The target is a cupin type-2 domain-containing protein from Sorangium cellulosum.

Target sequence: MTAVALGGCADAPGSAGTHAGEEGHEGGGQARVTTLLTEPLGAAPGLEARVLTVELPPGSSSPAHRHPGQIFAYVLEGTVLTGLDGQPPVRYTQGQTWSEAPGQLHSVSRNESATAPAKLLVFFVTEPGKPVVEPAP

Starting antibody Fv, numbered sequentially along each chain: VH: QVQLVQSGAEVKKPGASVKVSCKASGYTFTDHNIQWVRQAPGQGLEWMGEILPINGNTEYTENFKDRVTMTRDTSTSTVYMELSSLRSEDTAVYYCARDNNKLGPNGFLDVWGQGTLVTVSS VL: DIQMTQSPSSLSASVGDRVTITCGASENINNLLNWYQQKPGKAPKLLIYGADNLEDGVPSRFSGSGSGTDFTLTISSLQPEDFATYYCQNVRTLPYTFGQGTKVEIK

Co-folded model of the target and the binder:
């Protein structure tokens, strides 16, 4: 699975590397993307659908990014602050949804909770082989 | 007991800067966000911005983004709001307030500092 | 920015009256709206969060209702200590703007 991190600082689990420590609390860890399903989309030949979960650790913030395909997001738990293009960021809570058109800028992706993770169910419709995220300027 | 205690009143001239402190106690400082709200004399409440003490991230209104800087010091459980290029219309009481995200996602301000009067006059 | 418009701007009422204050949002904010009470010379105090949840320690004569763009704060039987200015706040979309306030005066 090509998982592109949506989070900030991302040391791999199990890394023995030592970081020069800063005192104090850095932002949360990197978002964790899990693929639950990948299937050809019979209603639209040439496309595939992926069903993903995305877990945002407490306090996490992701770099601005784009998706090469269509995104539909549903908040499974917690709250996320989502900013798209130049729009003001919006707080989405459990049970709420949004969508992102192919190539749309996801400018703000944050879990504002210092103590609770946020978790999304994501449907991603794209051409086979495309990455989930692409870096943005 | 949860408390936000702000620094004392300030008198400034136009063009100067002011830095207001807000010291938190009675709770885990990094568990709650802090919002800043001001109130000019006889006027309503104006939201200025927020800071997330866990990582230092900030959001500011467009009106203030070029003049305001919010910071935090986790070792002293203190947030700071600095407003530069002061004008007479910046005369106001400045409040810090704790966002209580513990009971849900609503971002409600359950604990307020006592307010800091900043007077900008020639 | 979402504009929050309160109505009325001020009102006078007698002790025991039912008082209703409205808050209109320029865009849908779901139930992500808070109400605050402010007495002269004091910091605001949270009354209602998430449109209709009463904050602990707030008297049960206060209630909130509404969703979407139209919200109401009700004081079922006005008391002398309810003489204050009331503010609503959008907490869905940044910036988290306040309404202009409603001043409640006792006749």
């Amino acid at each position: 699975m090509t998982a592109v991190a949506l989070g900030g600082c991302a040391d791999a689990p199990g890394s023995a590397g030592t970081h020069a420590g800063e005192e104090g609390h850095e932002g949360g860890g990197q978002a964790r993307v899990t693929t639950l399903l990948t299937e050809p989309l019979g209603a639209a030949p040439g496309l595939e659908a992926r069903v993903l979960t995305v877990e945002l650790p407490p306090g996490s913030s992701s770099p601005a990014h784009r998706h090469p395909g269509q995104i539909f997001a549903y908040v499974l738990e917690g709250t996320v602050l989502t900013g798209l293009d130049g729009q003001p960021p919006v707080r989405y809570t459990q049970g709420q949804t949004w969508s992102e058109a192919p190539g749309q800028l996801h400018s703000v992706s944050r879990n504002e909770s210092a103590t609770a993770p946020a978790k999304l169910l994501v449907f991603f419709v794209t051409e086979p082989g495309k990455p989930v995220v692409e870096p943005a300027p | 007991q949860v408390q936000l205690v702000q620094s004392g009143a300030e008198v400034k001239k136009p063009g100067a800067s002011v830095k207001v402190s807000c010291k938190a106690s009675g709770y885990t400082f990094t568990d709650h966000n802090i919002q800043w709200v001001r109130q000019a004399p006889g006027q309503g409440l104006e939201w200025m911005g927020e800071i997330l003490p866990i990582n230092g991230n900030t959001e500011y209104t467009e009106n203030f983004k070029d003049r305001v800087t919010m910071t935090r010091d986790t070792s002293t459980s203190t947030v700071y709001m600095e407003l530069s290029s002061l004008r007479s219309e910046d005369t106001a009481v400045y409040y810090c307030a704790r966002d209580n995200n513990k009971l849900g996602p609503n971002g409600f301000l359950d604990v307020w500092g006592q307010g800091t009067l900043v007077t900008v006059s020639s | 920015d979402i504009q929050m418009t309160q109505s009325p701007s001020s009102l006078s009422a007698s002790v025991g009256d039912r008082v209703t204050i409205t808050c209109g949002a320029s865009e849908n904010i779901n139930n992500l709206l808070n109400w605050y009470q402010q007495k002269p010379g004091k910091a605001p105090k949270l009354l209602i969060y998430g449109a209709d949840n009463l904050e602990d320690g707030v008297p049960s004569r206060f209630s909130g209702s509404g969703s979407g763009t139209d919200f109401t704060l009700t004081i079922s039987s006005l008391q002398p200590e309810d003489f204050a200015t009331y503010y609503c706040q959008n907490v869905r979309t940044l910036p988290y703007t306040f309404g202009q306030g409603t001043k409640v005066e006792i006749k």

Every structure and binding outcome here is a prediction from a computed model, not a measurement.

What happens with VH P105G and VL T93I?

Prediction: The modelled interaction gets stronger, and this mutant becomes the current lead. In CDR-H3, proline rests against target T79 and T93, whereas glycine only grazes target R91 and S113. In CDR-L3, isoleucine keeps threonine's contact with target V90 but loses the one with P88. A more flexible H3 loop or a more hydrophobic partner for V90 could explain the gain.

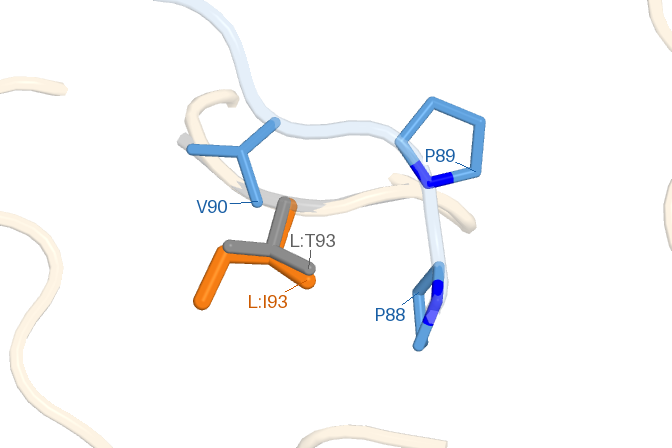
VL T93I near target P88, P89 and V90, with the old side chain gray, the new one orange and target residues blue. In every panel, a dashed line is a polar contact in that particular model; the text follows the consensus of the predictions, so the two can differ.

How does VL V91I/Y96F, in CDR-L3, fare?

Prediction: It is expected to help, and both mutations are carried forward. VL 91 hydrogen-bonds to target R91 through its backbone with either side chain. VL Y96 lies against that arginine and hydrogen-bonds to it, while phenylalanine, lacking the hydroxyl, makes only light contact. The contacts do not explain the gain.

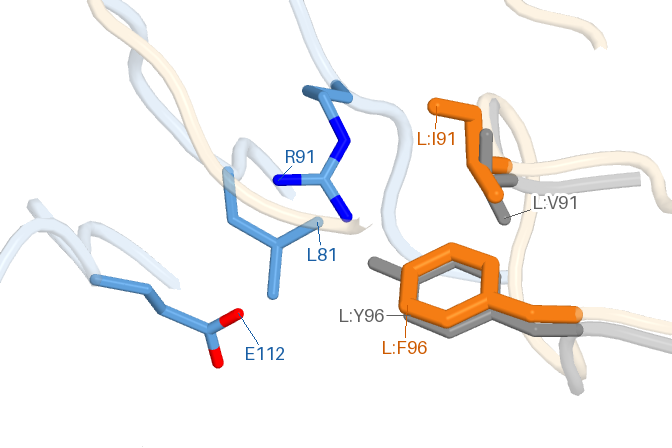
VL V91I/Y96F with target L81, R91 and E112.

What about VH G105P with VL I91V/L94I?

Prediction: This mutant is predicted to bind far more weakly, so the current lead stays. VH P105 regains its contact with target T93, and VH E59 now meets target L81. In CDR-L3, both positions keep their backbone hydrogen bonds, and VL I94 sits against target L81 and P89 as leucine does. With so little visibly lost, the cause is unclear, though proline may constrain H3 unfavorably.

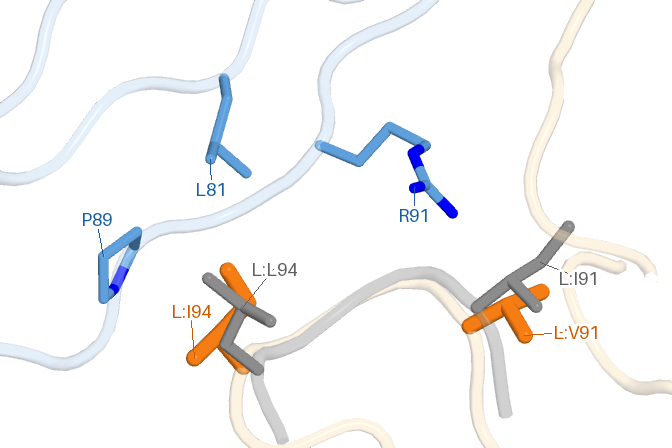
VL I91V/L94I with target L81, P89 and R91.

What is the effect of VH P53T with VL I93T/F96Y?

Prediction: The calculation strongly disfavors the set, and it is dropped. No reliable binding arrangement emerges. In the current lead, VH P53 has no steady target contact but may shape CDR-H2, while VL I93 meets target V90 and VL F96 brushes target R91. Both VL mutations restore residues that the starting complex accommodates, which casts suspicion on P53T or on the combination.

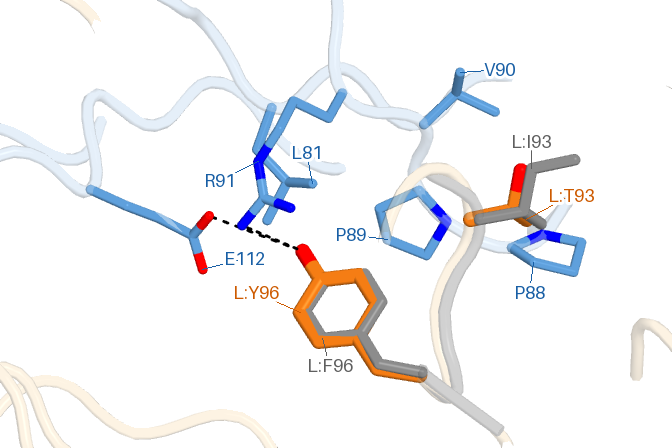
VL I93T/F96Y with target L81, P88, P89, V90, R91 and E112.

How does VH L52R/N106S with VL R92F compare?

Prediction: It is predicted to impair binding severely and is not kept. The model cannot place this mutant with confidence. In the current lead, VH L52 in CDR-H2 skims target E112, and VH N106 in CDR-H3 contacts E112 and bonds through its backbone to target R91. VL R92 lies against target V90 and pairs backbones with R91. Arginine near a glutamate looks attractive, but its effect cannot be separated from the other two.

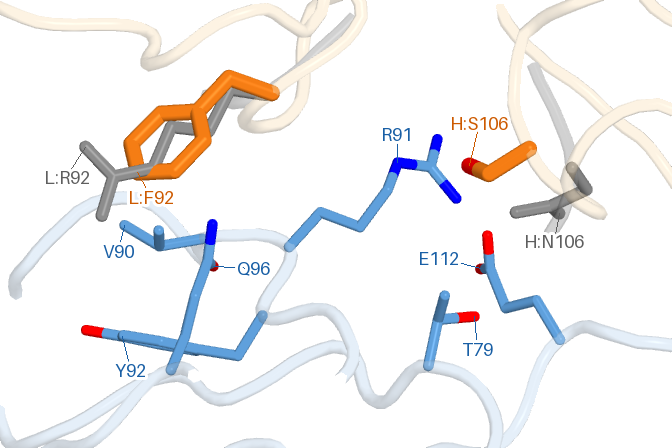
VH N106S and VL R92F laid onto the current lead's pose, with target T79, V90, R91, Y92, Q96 and E112.

What does VH L52M do alone?

Prediction: The mutant is predicted to bind more tightly and becomes the current lead. Where leucine hardly reaches target E112, methionine settles against it, and nearby VH I54 gains contact with target A114. The longer, unbranched side chain probably fits this target loop more closely.

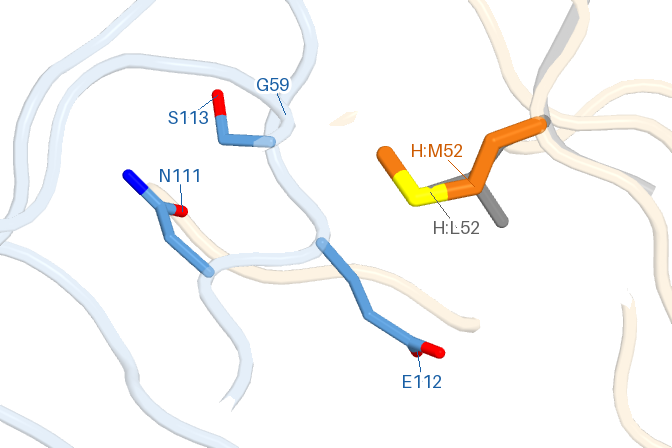
VH L52M with target G59, N111, E112 and S113.

What comes of VH D99R, at the base of CDR-H3?

Prediction: It is expected to hurt badly, and the current lead stands. The aspartate has no steady target contact, yet with arginine the model finds no dependable complex. In these surroundings, the larger, oppositely charged side chain may disturb the loop or repel target R91.

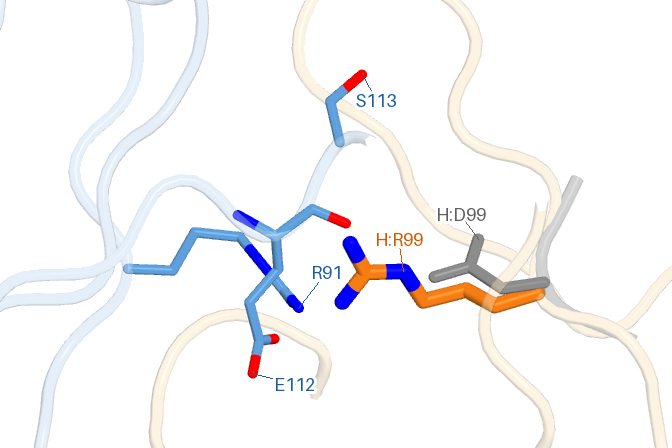
VH D99R laid onto the current lead's pose, with target R91, E112 and S113.

And VH N33Y/G105E with VL N30W?

Prediction: The modelled interaction gets much weaker, and the mutant is set aside. In the current lead, VH N33 in CDR-H1 hydrogen-bonds to the backbone of target E112, VH G105 grazes target T79, and VL N30 in CDR-L1 hydrogen-bonds to target Q96. The mutant docks differently, with VH Y33 against target Q30 and R32, VH E105 brushing target V33, T35 and V132, and VL W30 along target T35 to T38. The bulkier residues may not fit the original site.

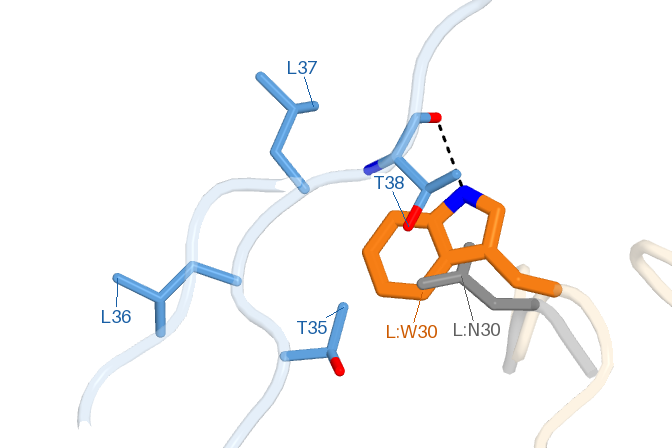
VL N30W with target T35, L36, L37 and T38, the old binder laid onto the new pose.

What follows from VH D31Q/E50K?

Prediction: The pair is heavily disfavored by the calculation and goes no further. No trustworthy placement is found. In the current lead, VH D31 in CDR-H1 rests on target T115, and VH E50 in CDR-H2 sits near the like-charged target E112. Lysine might seem to cure that repulsion, but target R91 and R110 are also in the vicinity. Either mutation could be responsible.

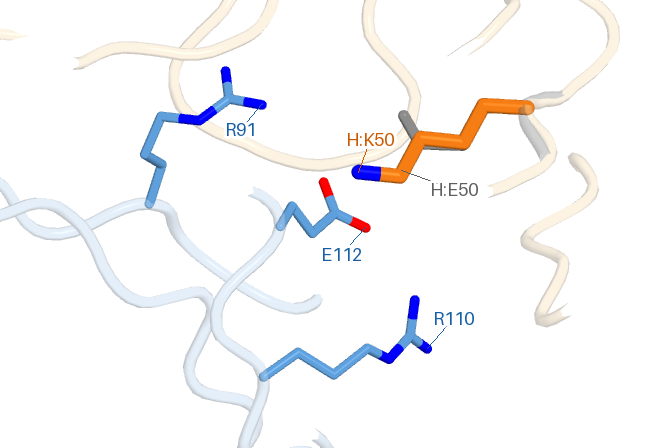
VH E50K laid onto the current lead's pose, with target R91, R110 and E112.

What is the result of VH N106D in CDR-H3?

Prediction: Predicted binding is essentially unchanged, and asparagine stays. It lies against target E112, hydrogen-bonds to that residue's backbone, and uses its own backbone to bond with target R91. Aspartate only brushes target T79 and R91. Losing these bonds costs surprisingly little, perhaps because a negative charge near R91 compensates.

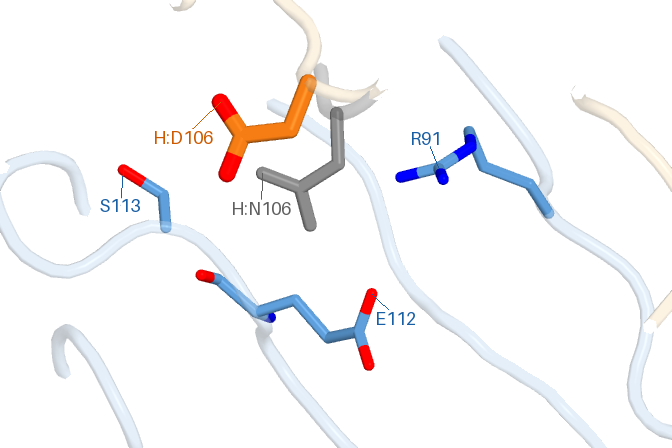
VH N106D with target R91, E112 and S113.

How does VL R92G in CDR-L3 turn out?

Prediction: A large loss of binding is predicted, so arginine is retained. Glycine preserves the backbone pairing with target R91 but gives up the contact with target V90, and a new contact between VL I93 and target P88 does not make up for it. Arginine's long side chain probably helps by covering V90, and glycine may also loosen the loop.

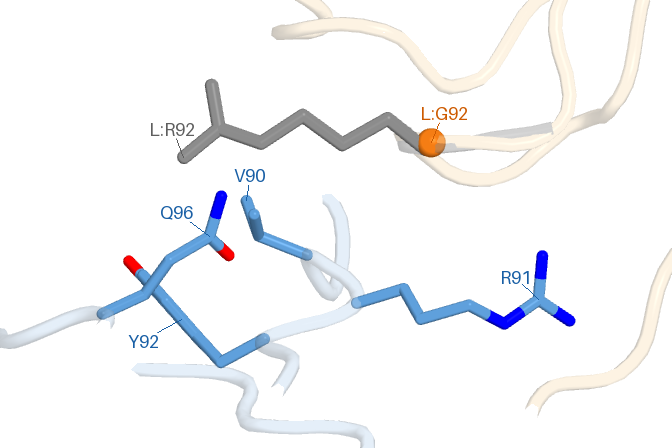
VL R92G with target V90, R91, Y92 and Q96.

What happens with VH D99R/N101D/G107L, all in CDR-H3?

Prediction: The trio is predicted to improve binding and becomes the current lead. VH R99 forms a salt bridge with target E112 and lies against it, despite being near the like-charged target R91. VH L107 presses against R91, which glycine only grazes, and the VH G105 backbone now bonds to R91 too. VH D101 gives up asparagine's faint touch on target T115. VH I54 loses target A114, and VL L32 loses target R91 and T93.

Since D99R alone is strongly disfavored, its effect depends on its companions. VH D101 may balance the charge, or VH L107 may steady the loop.

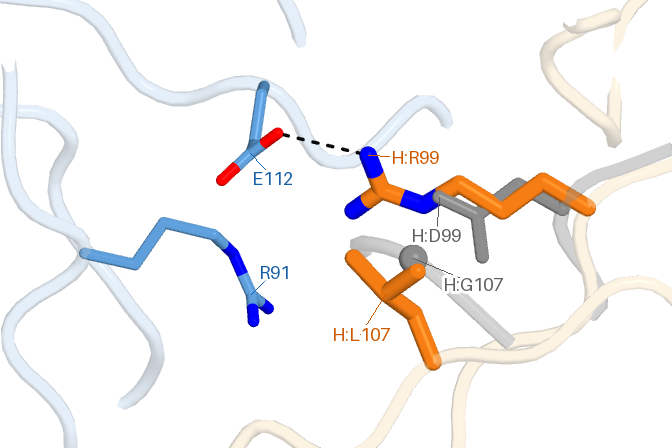
VH D99R/G107L with target R91 and E112.

What about VH T58S in CDR-H2?

Prediction: The calculation finds no real difference, and threonine remains. Its backbone hydrogen-bonds to target R110, whereas serine makes only glancing contact there. Neither that bond nor threonine's methyl group appears to matter much.

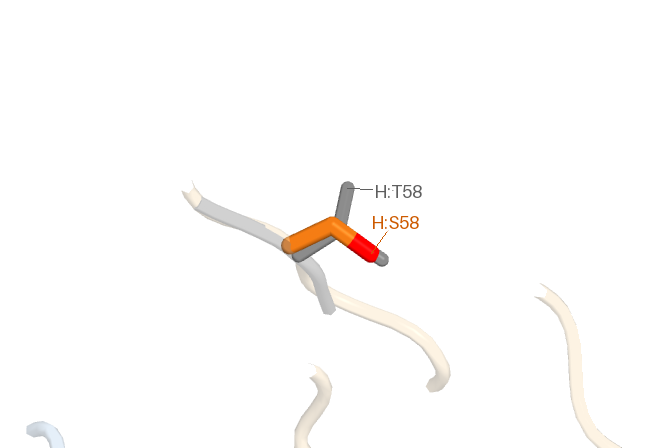
VH T58S, with no target residue near enough to be drawn.

How does VH G105L with VL N30R fare?

Prediction: The modelled interaction weakens sharply, and neither mutation is adopted. VH L105 reaches target T93 but loses glycine's backbone bond to target R91, while the VH G104 backbone gains a bond to target T79. VL R30 lies against target Q96 and hydrogen-bonds to it, where asparagine has only light contact. The added contacts may not repay the loss at R91, though neither mutation is tested alone.

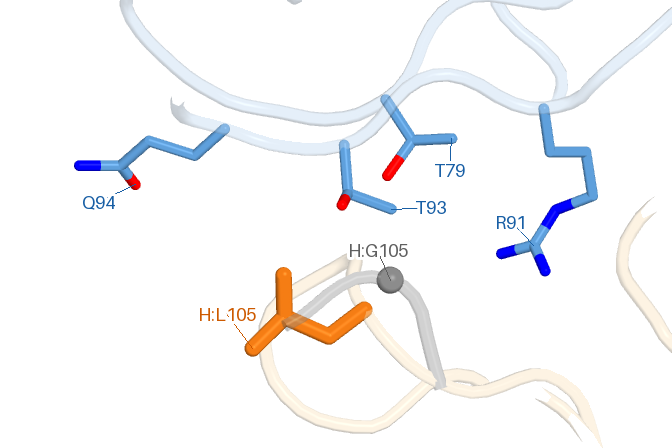
VH G105L with target T79, R91, T93 and Q94.

What is the effect of VH T58L/E59D/R99K?

Prediction: This set is expected to hurt, so the current lead is kept. In CDR-H2, VH L58 retains the backbone bond to target R110 and VH D59 retains the salt bridge to it. In CDR-H3, VH K99 replaces arginine's salt bridge and close contact with target E112 by a hydrogen bond to that residue's backbone. VH G105 loses its bond to target R91, while VL L32 regains target T93. The H3 losses are the likeliest cause.

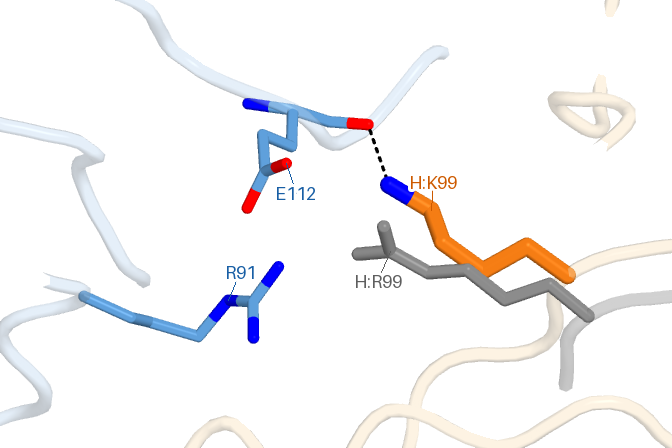
VH R99K with target R91 and E112.

Which design comes out best overall?

Prediction: The best carries VH L52M/D99R/N101D/P105G/G107L and VL V91I/T93I/Y96F. It is predicted to bind far more tightly than the starting antibody, with a confidently modelled interface.

Final sequence: VH: QVQLVQSGAEVKKPGASVKVSCKASGYTFTDHNIQWVRQAPGQGLEWMGEIMPINGNTEYTENFKDRVTMTRDTSTSTVYMELSSLRSEDTAVYYCARRNDKLGGNLFLDVWGQGTLVTVSS VL: DIQMTQSPSSLSASVGDRVTITCGASENINNLLNWYQQKPGKAPKLLIYGADNLEDGVPSRFSGSGSGTDFTLTISSLQPEDFATYYCQNIRILPFTFGQGTKVEIK

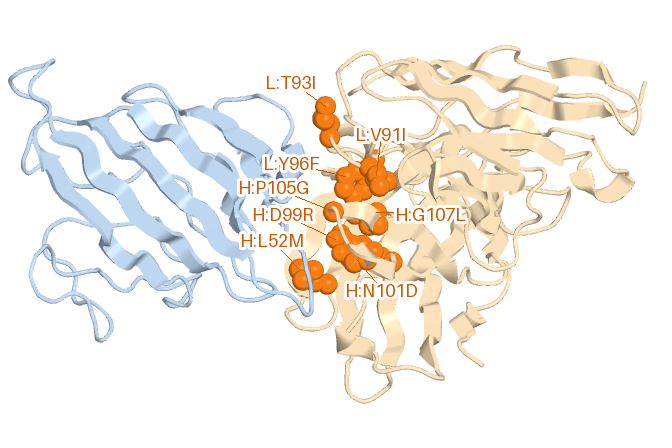
The whole final complex, target pale blue and binder pale orange, with side chains that differ from the start shown as orange spheres.

What does this target want from a binder?

Prediction: The predictions favor a binder that holds both the target stretch from P89 to R91 and the loop around E112. CDR-L3 grips the first through backbone bonds from VL 91, 92 and 94, with hydrophobic VL L94 against target L81 and P89 and the long VL R92 over target V90. Target R91 is flanked by nonpolar VH L107 and VL F96 and bonds to the backbone of VH G105. Every favored mutant has glycine there, although its replacements always come with other mutations.

At target E112, the predictions favor flexible methionine at VH 52, and arginine at VH 99 when accompanied by VH D101 and L107. Small polar VH N33 and N55 bond to the target backbone at E112 and G59, and an acidic residue at VH 59 pairs with target R110. Serine at VH 58 and aspartate at VH 106 are tolerated without gain.

The clearest changes to avoid are glycine at VL 92 and VH D99R alone. Bulky residues at VH 33, VH 105 and VL 30, and charge reversal at VH 50, also call for caution, though the evidence against them comes only from combined mutations.